Biochemist: The target is Asp3, an accessory Sec system protein from Staphylococcus pseudintermedius.

Its sequence is: MSDKHPFNIRWTHVTKDTFMYGTKLKWSSTGALFENALMPSGIVIHEWKMMTDFQTDVNVPDLPILKKNCTYHFYFDYDVQPENSIYFKVIFKRRNGTTCGFQIIKTHEADVTVPEDTFSYVIQMINALHQHNCCSVKLLLKKLGLKYIEKMGLESAVCKIQMSMWLGLH

The starting minibinder is: NQFERLKEALKRLARENPERFREGEEEVFELLKEPIEDYGRYRAYYMVYMAFDEAADELAEEAQ

Where does it sit?

Structural biologist: Mostly on target loops, with its third helix covering a hydrophobic patch around Asp3's Phe54, Pro61 and Ile65 and reaching Arg95. All structures and outcomes here are computed predictions, plausible but unconfirmed by measurement.

Biochemist: The first step swaps binder Phe3 to Leu, Phe29 to Val and Arg43 to Asn. What happens?

Structural biologist: Phe3 rests on target Phe54, Phe29 meets target Ile65 and Lys67, and Arg43 hydrogen-bonds to target backbone. The variant ranks far lower, with no reliable placement. Shorter side chains may fail to reach, but no single swap can be blamed.

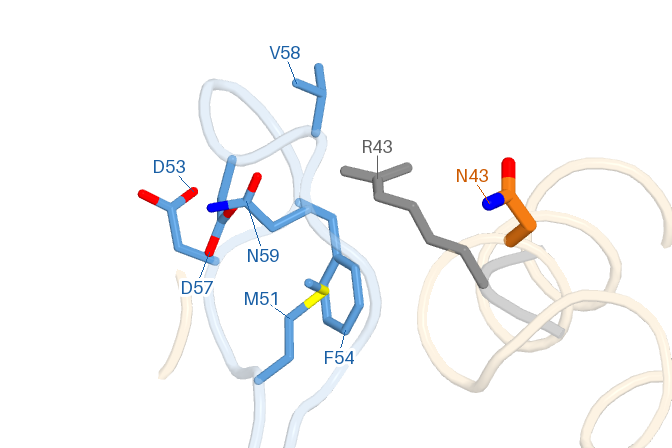
Binder Arg43 to Asn is overlaid on the earlier pose, old side chain gray and new orange, with target residues including Phe54 and Asp57 in blue. Only one of the repeated predictions is pictured each time, with dashes for its possible hydrogen bonds; some don't hold up in repeat predictions, and the text doesn't count them.

Biochemist: What about Glu34 to Tyr?

Structural biologist: This loop glutamate only grazes target Lys4, His5 and Phe7. The swap is predicted to strengthen binding and enters the working design. Tyr34 lies against target Lys4, probably offering its aliphatic stem a broader surface.

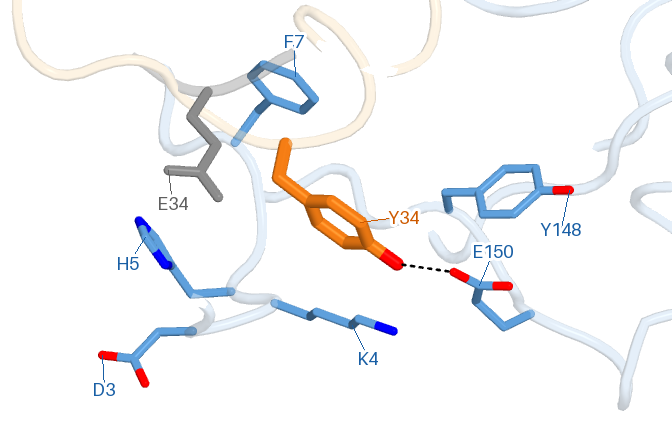
Binder Glu34 to Tyr is shown near target Lys4, His5 and Phe7.

Biochemist: And Arg22 to Ala, Glu26 to Gln and Asp57 to Glu?

Structural biologist: The first two, in helix 2, lack steady target contacts; Asp57, in helix 3, brushes target Arg95. The ranking is essentially unchanged, so none is kept. Glu57 packs against Arg95, Gln26 skims target Lys67, and a shift brings helix 1 onto target Trp166 and Leu169, without evident benefit.

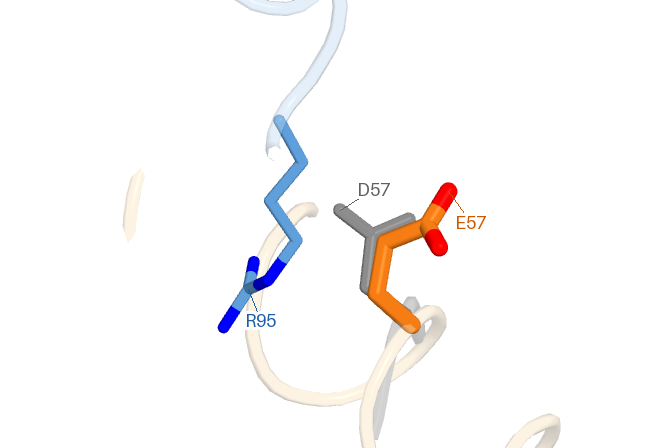
Binder Asp57 to Glu is overlaid on the new pose beside target Arg95.

Biochemist: Pro18 to Leu, Glu25 to Leu and Glu26 to Arg?

Structural biologist: None of these helix 2 residues consistently touches Asp3. The calculation strongly disfavors the variant and cannot place it confidently. Contacts don't explain this.

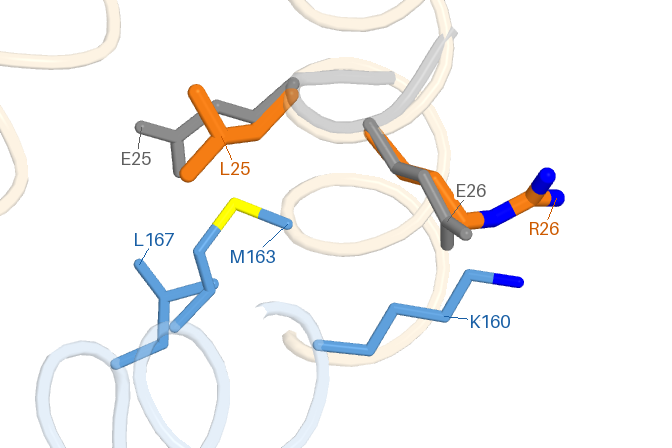
Binder Glu25 to Leu and Glu26 to Arg are overlaid on the earlier pose near target Lys160, Met163 and Leu167.

Biochemist: How does Leu32 to Gln fare?

Structural biologist: Leu32, in helix 2, lightly touches target Phe7 and Ile65. Predicted binding is much weaker, with no dependable pose. A polar amide may disrupt hydrophobic packing, possibly within the binder itself.

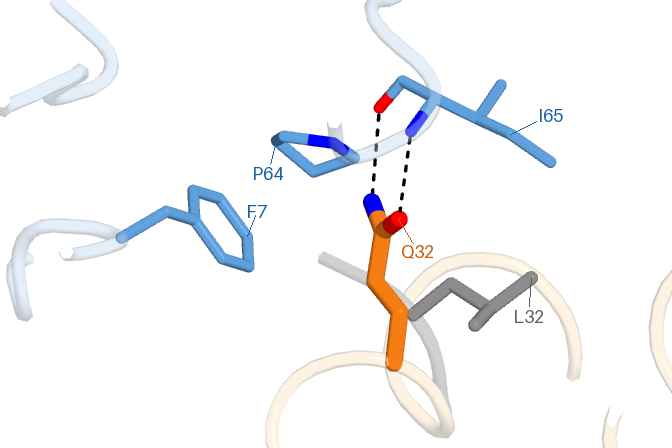
Binder Leu32 to Gln appears with target Phe7, Pro64 and Ile65.

Biochemist: Asn1 to Ser, Phe29 to Glu and Lys33 to Asn?

Structural biologist: Asn1 grazes target Gln55. In helix 2, Phe29 meets target Lys67, while Lys33 rests on target Tyr148 and pairs with Glu150. This step underperforms badly in silico, leaving the placement uncertain. Losing the ring or the salt bridge could contribute.

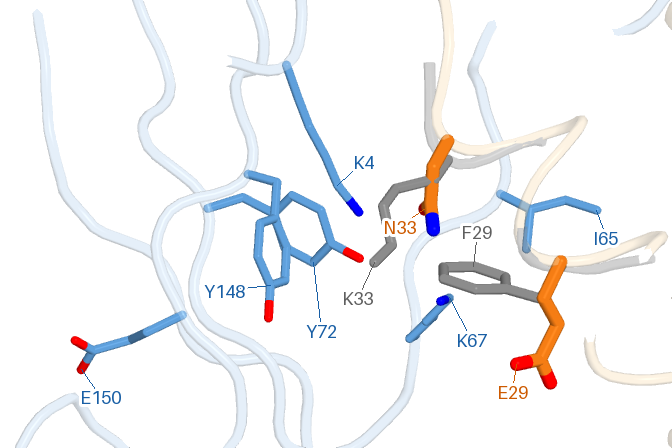
Binder Phe29 to Glu and Lys33 to Asn appear with target Lys67, Tyr148 and Glu150.

Biochemist: What does Tyr46 to Phe do?

Structural biologist: Tyr46, in helix 3, nestles among target Met51, Phe54, Pro61, Pro64 and Ile65, hydrogen-bonding to the backbone of Met51 and Leu63. The swap is predicted to weaken binding greatly, and no convincing pose emerges. Only the hydroxyl is removed, suggesting that its hydrogen bonds anchor the ring.

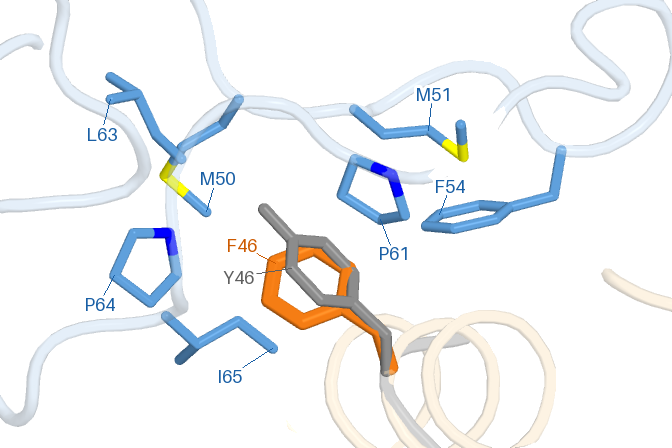
Binder Tyr46 to Phe is overlaid on the earlier pose among target Met51, Phe54 and Leu63.

Biochemist: And Phe29 to Leu?

Structural biologist: The ring lies against target Lys67. Leucine ranks far lower, without a trustworthy pose. Hydrophobicity alone seems insufficient; the ring's size or flat face may matter.

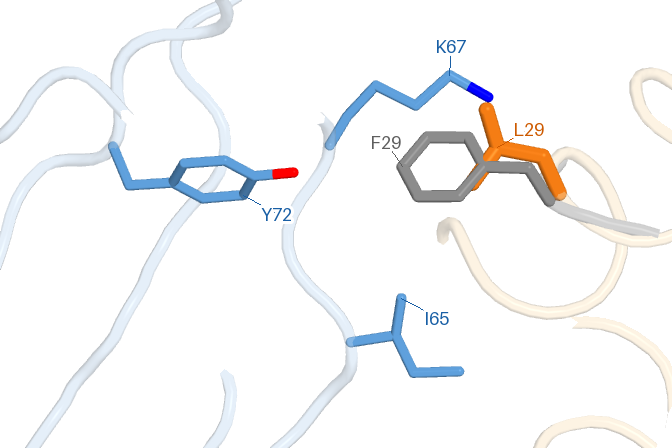
Binder Phe29 to Leu is overlaid on the earlier pose near target Ile65, Lys67 and Tyr72.

Biochemist: Val48 to Tyr, Ala56 to Val and Asp57 to Phe?

Structural biologist: Of these helix 3 residues, Asp57 brushes target Arg95 and the others have no steady partner. The trio outperforms the working design in silico and is carried forward. Tyr48 reaches target Leu169, Phe57 lies against Arg95, and Val56 makes no lasting contact. The binder shifts: its Asp53 gains a salt bridge to Arg95 and its Lys7 leaves that like charge, while its Glu54 and Glu58 lose packing on target Phe119 and Arg95, respectively. Aromatic packing and better charge pairing may both help, though no swap is isolated.

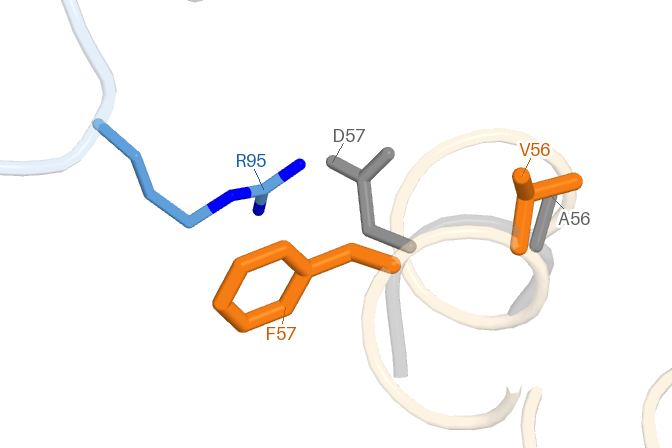
Binder Asp57 to Phe and Ala56 to Val are overlaid on the new pose with target Arg95.

Biochemist: What about Arg43 to Asn alone?

Structural biologist: Arg43, in helix 3, now hydrogen-bonds to the backbone of target Thr56 and Asn59 and leans on target Asp57. The calculation heavily disfavors the swap and finds no secure pose. Asparagine is probably too short for those bonds, and it lacks the charge.

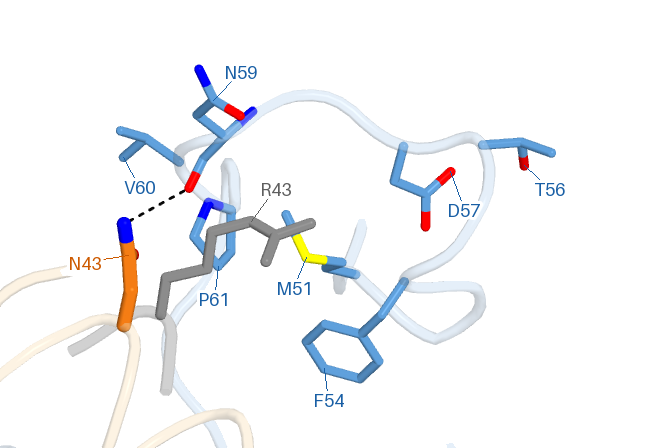
Binder Arg43 to Asn is shown with target Thr56, Asp57 and Asn59.

Biochemist: Tyr46 to Val?

Structural biologist: Tyr46 still occupies its hydrophobic niche, bonded to target backbone. Predicted binding is far weaker. Val46 retains only target Ile65. Binder Met50 loses some packing and Tyr34 its hydrogen bond to target Glu150, although binder Phe3 and Arg43 gain contacts. Valine presumably leaves the niche underfilled and its backbone groups unpaired.

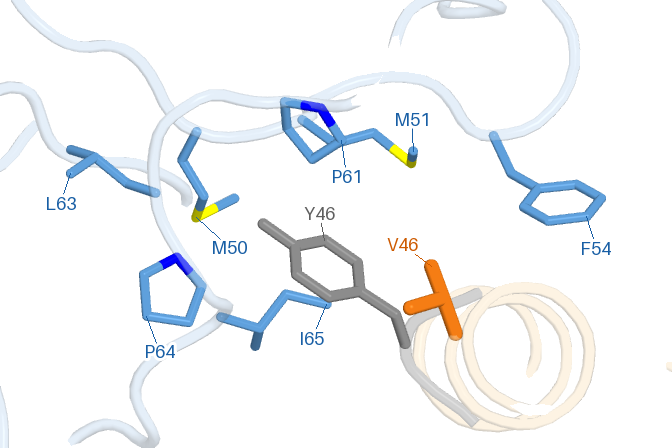
Binder Tyr46 to Val appears among target Met51, Leu63 and Ile65.

Biochemist: Lys33 to Leu, Tyr34 to Glu and Tyr49 to His?

Structural biologist: On Asp3, the lysine touches Tyr148, the first tyrosine Lys4 and Glu150, and the second Ile65. The variant ranks much lower. It docks differently, with Leu33 and Glu34 disengaged and His49 grazing target Tyr87. Together, the old residues probably help orient the binder.

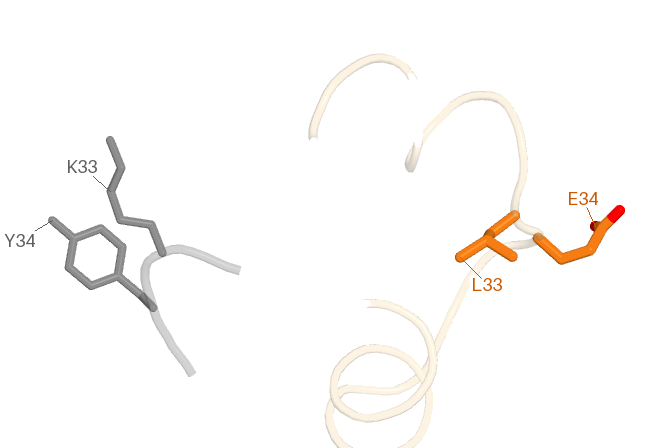
Binder Lys33 to Leu and Tyr34 to Glu are overlaid on the new pose, with no target residue close enough to draw.

Biochemist: How about Pro35 to Asp, Tyr39 to Glu and Asp53 to Gly?

Structural biologist: The loop's Pro35 sits against target His5, Pro6 and Phe7. Tyr39 covers target Val60 and bonds to the backbone of Asn59, while Asp53 pairs with target Arg95. This step is predicted to weaken binding sharply, with no clear pose. Charges may suit those packing sites poorly, and glycine may loosen helix 3.

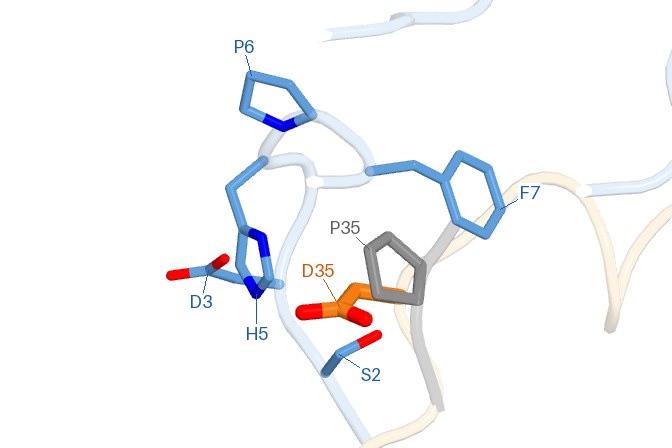
Binder Pro35 to Asp is overlaid on the earlier pose beside target His5, Pro6 and Phe7.

Biochemist: Glu27 to Asp, Tyr46 to Gln and Asp53 to Asn?

Structural biologist: Glu27, in helix 2, skims target Cys159, Tyr46 fills its niche, and Asp53 pairs with target Arg95. The variant greatly underperforms in silico and cannot be placed reliably. Given the single swaps at that position, losing Tyr46 is the likeliest cause.

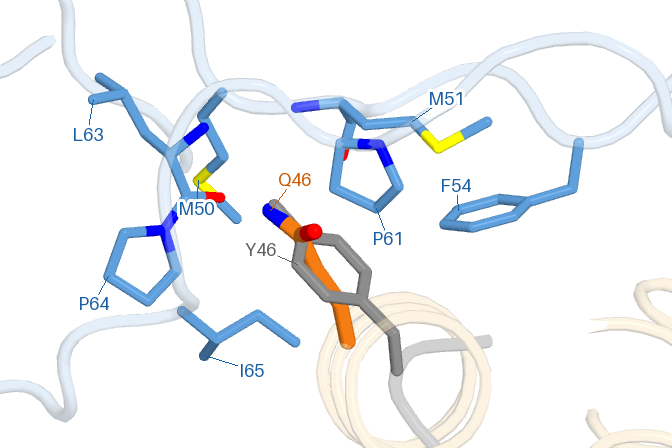
Binder Tyr46 to Gln is overlaid on the earlier pose among target Met51, Pro61 and Leu63.

Biochemist: Leu13 to Asn, Glu27 to Thr and Glu54 to Arg?

Structural biologist: Leu13, in helix 1, rests on target Trp166, Glu27 skims target Cys159, and Glu54 forms a salt bridge with target Arg95. The combination ranks far lower. Thr27 finds target Met163, but Asn13 loses contact and Arg54 puts positive charge beside Arg95. Repulsion and lost packing are both plausible causes.

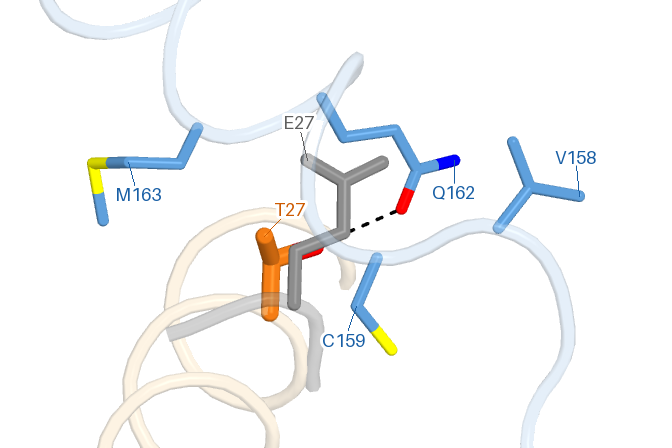
Binder Glu27 to Thr is shown near target Cys159 and Met163.

Biochemist: What does Asp53 to Glu do?

Structural biologist: Asp53 has its salt bridge to target Arg95. Predicted binding is about the same, so aspartate stays. Glu53 only brushes the arginine, suggesting that this particular bridge is dispensable, at least while the charge remains.

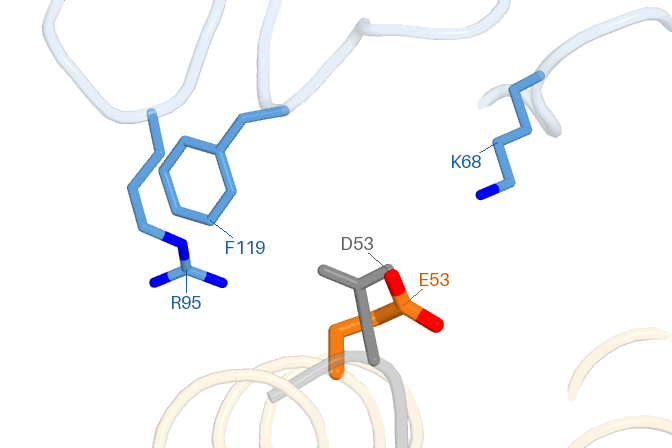
Binder Asp53 to Glu appears with target Lys68, Arg95 and Phe119.

Biochemist: And Glu54 to Asp?

Structural biologist: Glu54 pairs with the same arginine. The calculation shows no real preference, and glutamate is retained. Asp54 keeps the bridge, and binder Asn1 gains a hydrogen bond to target Gln55. Charge seems to matter more than length here.

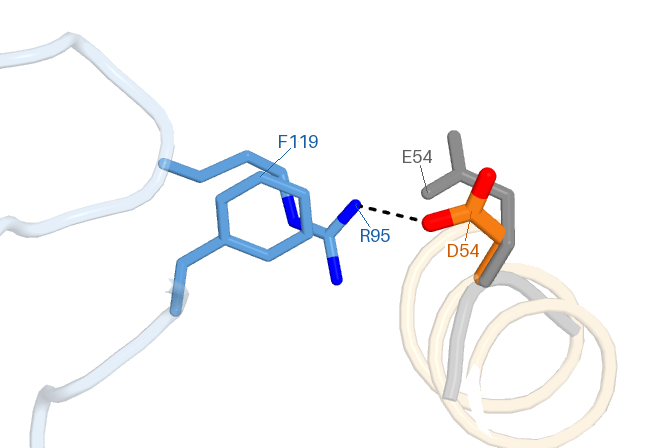
Binder Glu54 to Asp is shown beside target Arg95 and Phe119.

Biochemist: Leu10 to Val, Lys33 to Trp and Pro35 to Leu?

Structural biologist: They touch target Trp166, Tyr148 and the stretch from His5 through Phe7, respectively. The variant is strongly disfavored by the calculation, and its pose is unresolved. Shorter reach, added bulk or an altered loop could each be responsible.

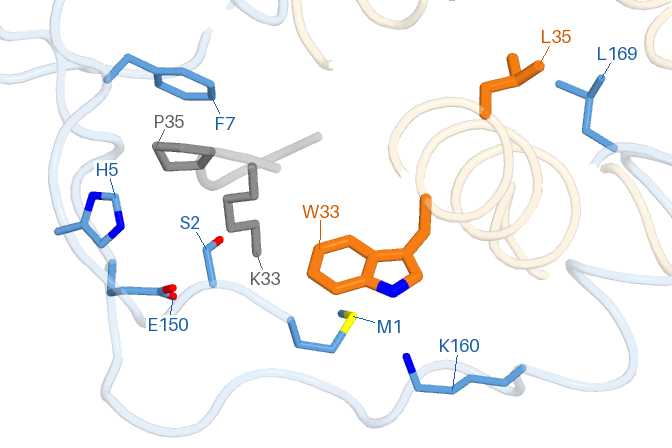
Binder Lys33 to Trp and Pro35 to Leu are overlaid on the earlier pose near target His5, Phe7 and Glu150.

Biochemist: Where does that leave the working design?

Structural biologist: The overall best carries Glu34 to Tyr, Val48 to Tyr, Ala56 to Val and Asp57 to Phe. It ranks higher than the start, with a confidently predicted interface.

Its sequence is: NQFERLKEALKRLARENPERFREGEEEVFELLKYPIEDYGRYRAYYMYYMAFDEAVFELAEEAQ

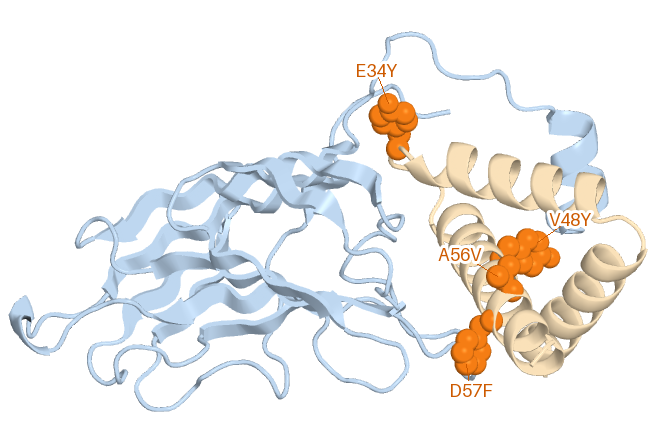
The whole complex shows the target in pale blue and the binder in pale orange, with side chains that differ from the start as orange spheres.

Biochemist: So what does Asp3 want from a binder?

Structural biologist: The predictions favor tyrosine at binder position 46, with both ring and hydroxyl, and a long arginine at 43 to reach target backbone. Single swaps also support aromatic rings at 29 and 34 and a hydrophobic leucine at 32. Near target Arg95, either acid serves at 53 or 54.

Evidence from grouped swaps is less certain, but favors binder Tyr48 and Phe57, and keeping Lys33, Pro35, Tyr39, Tyr49 and the leucines at 10 and 13 against target Trp166. Binder Met50 also packs broadly on the hydrophobic patch, though it is never varied. The predictions argue against shortening the anchors, making packing residues polar, or placing positive charge beside target Arg95.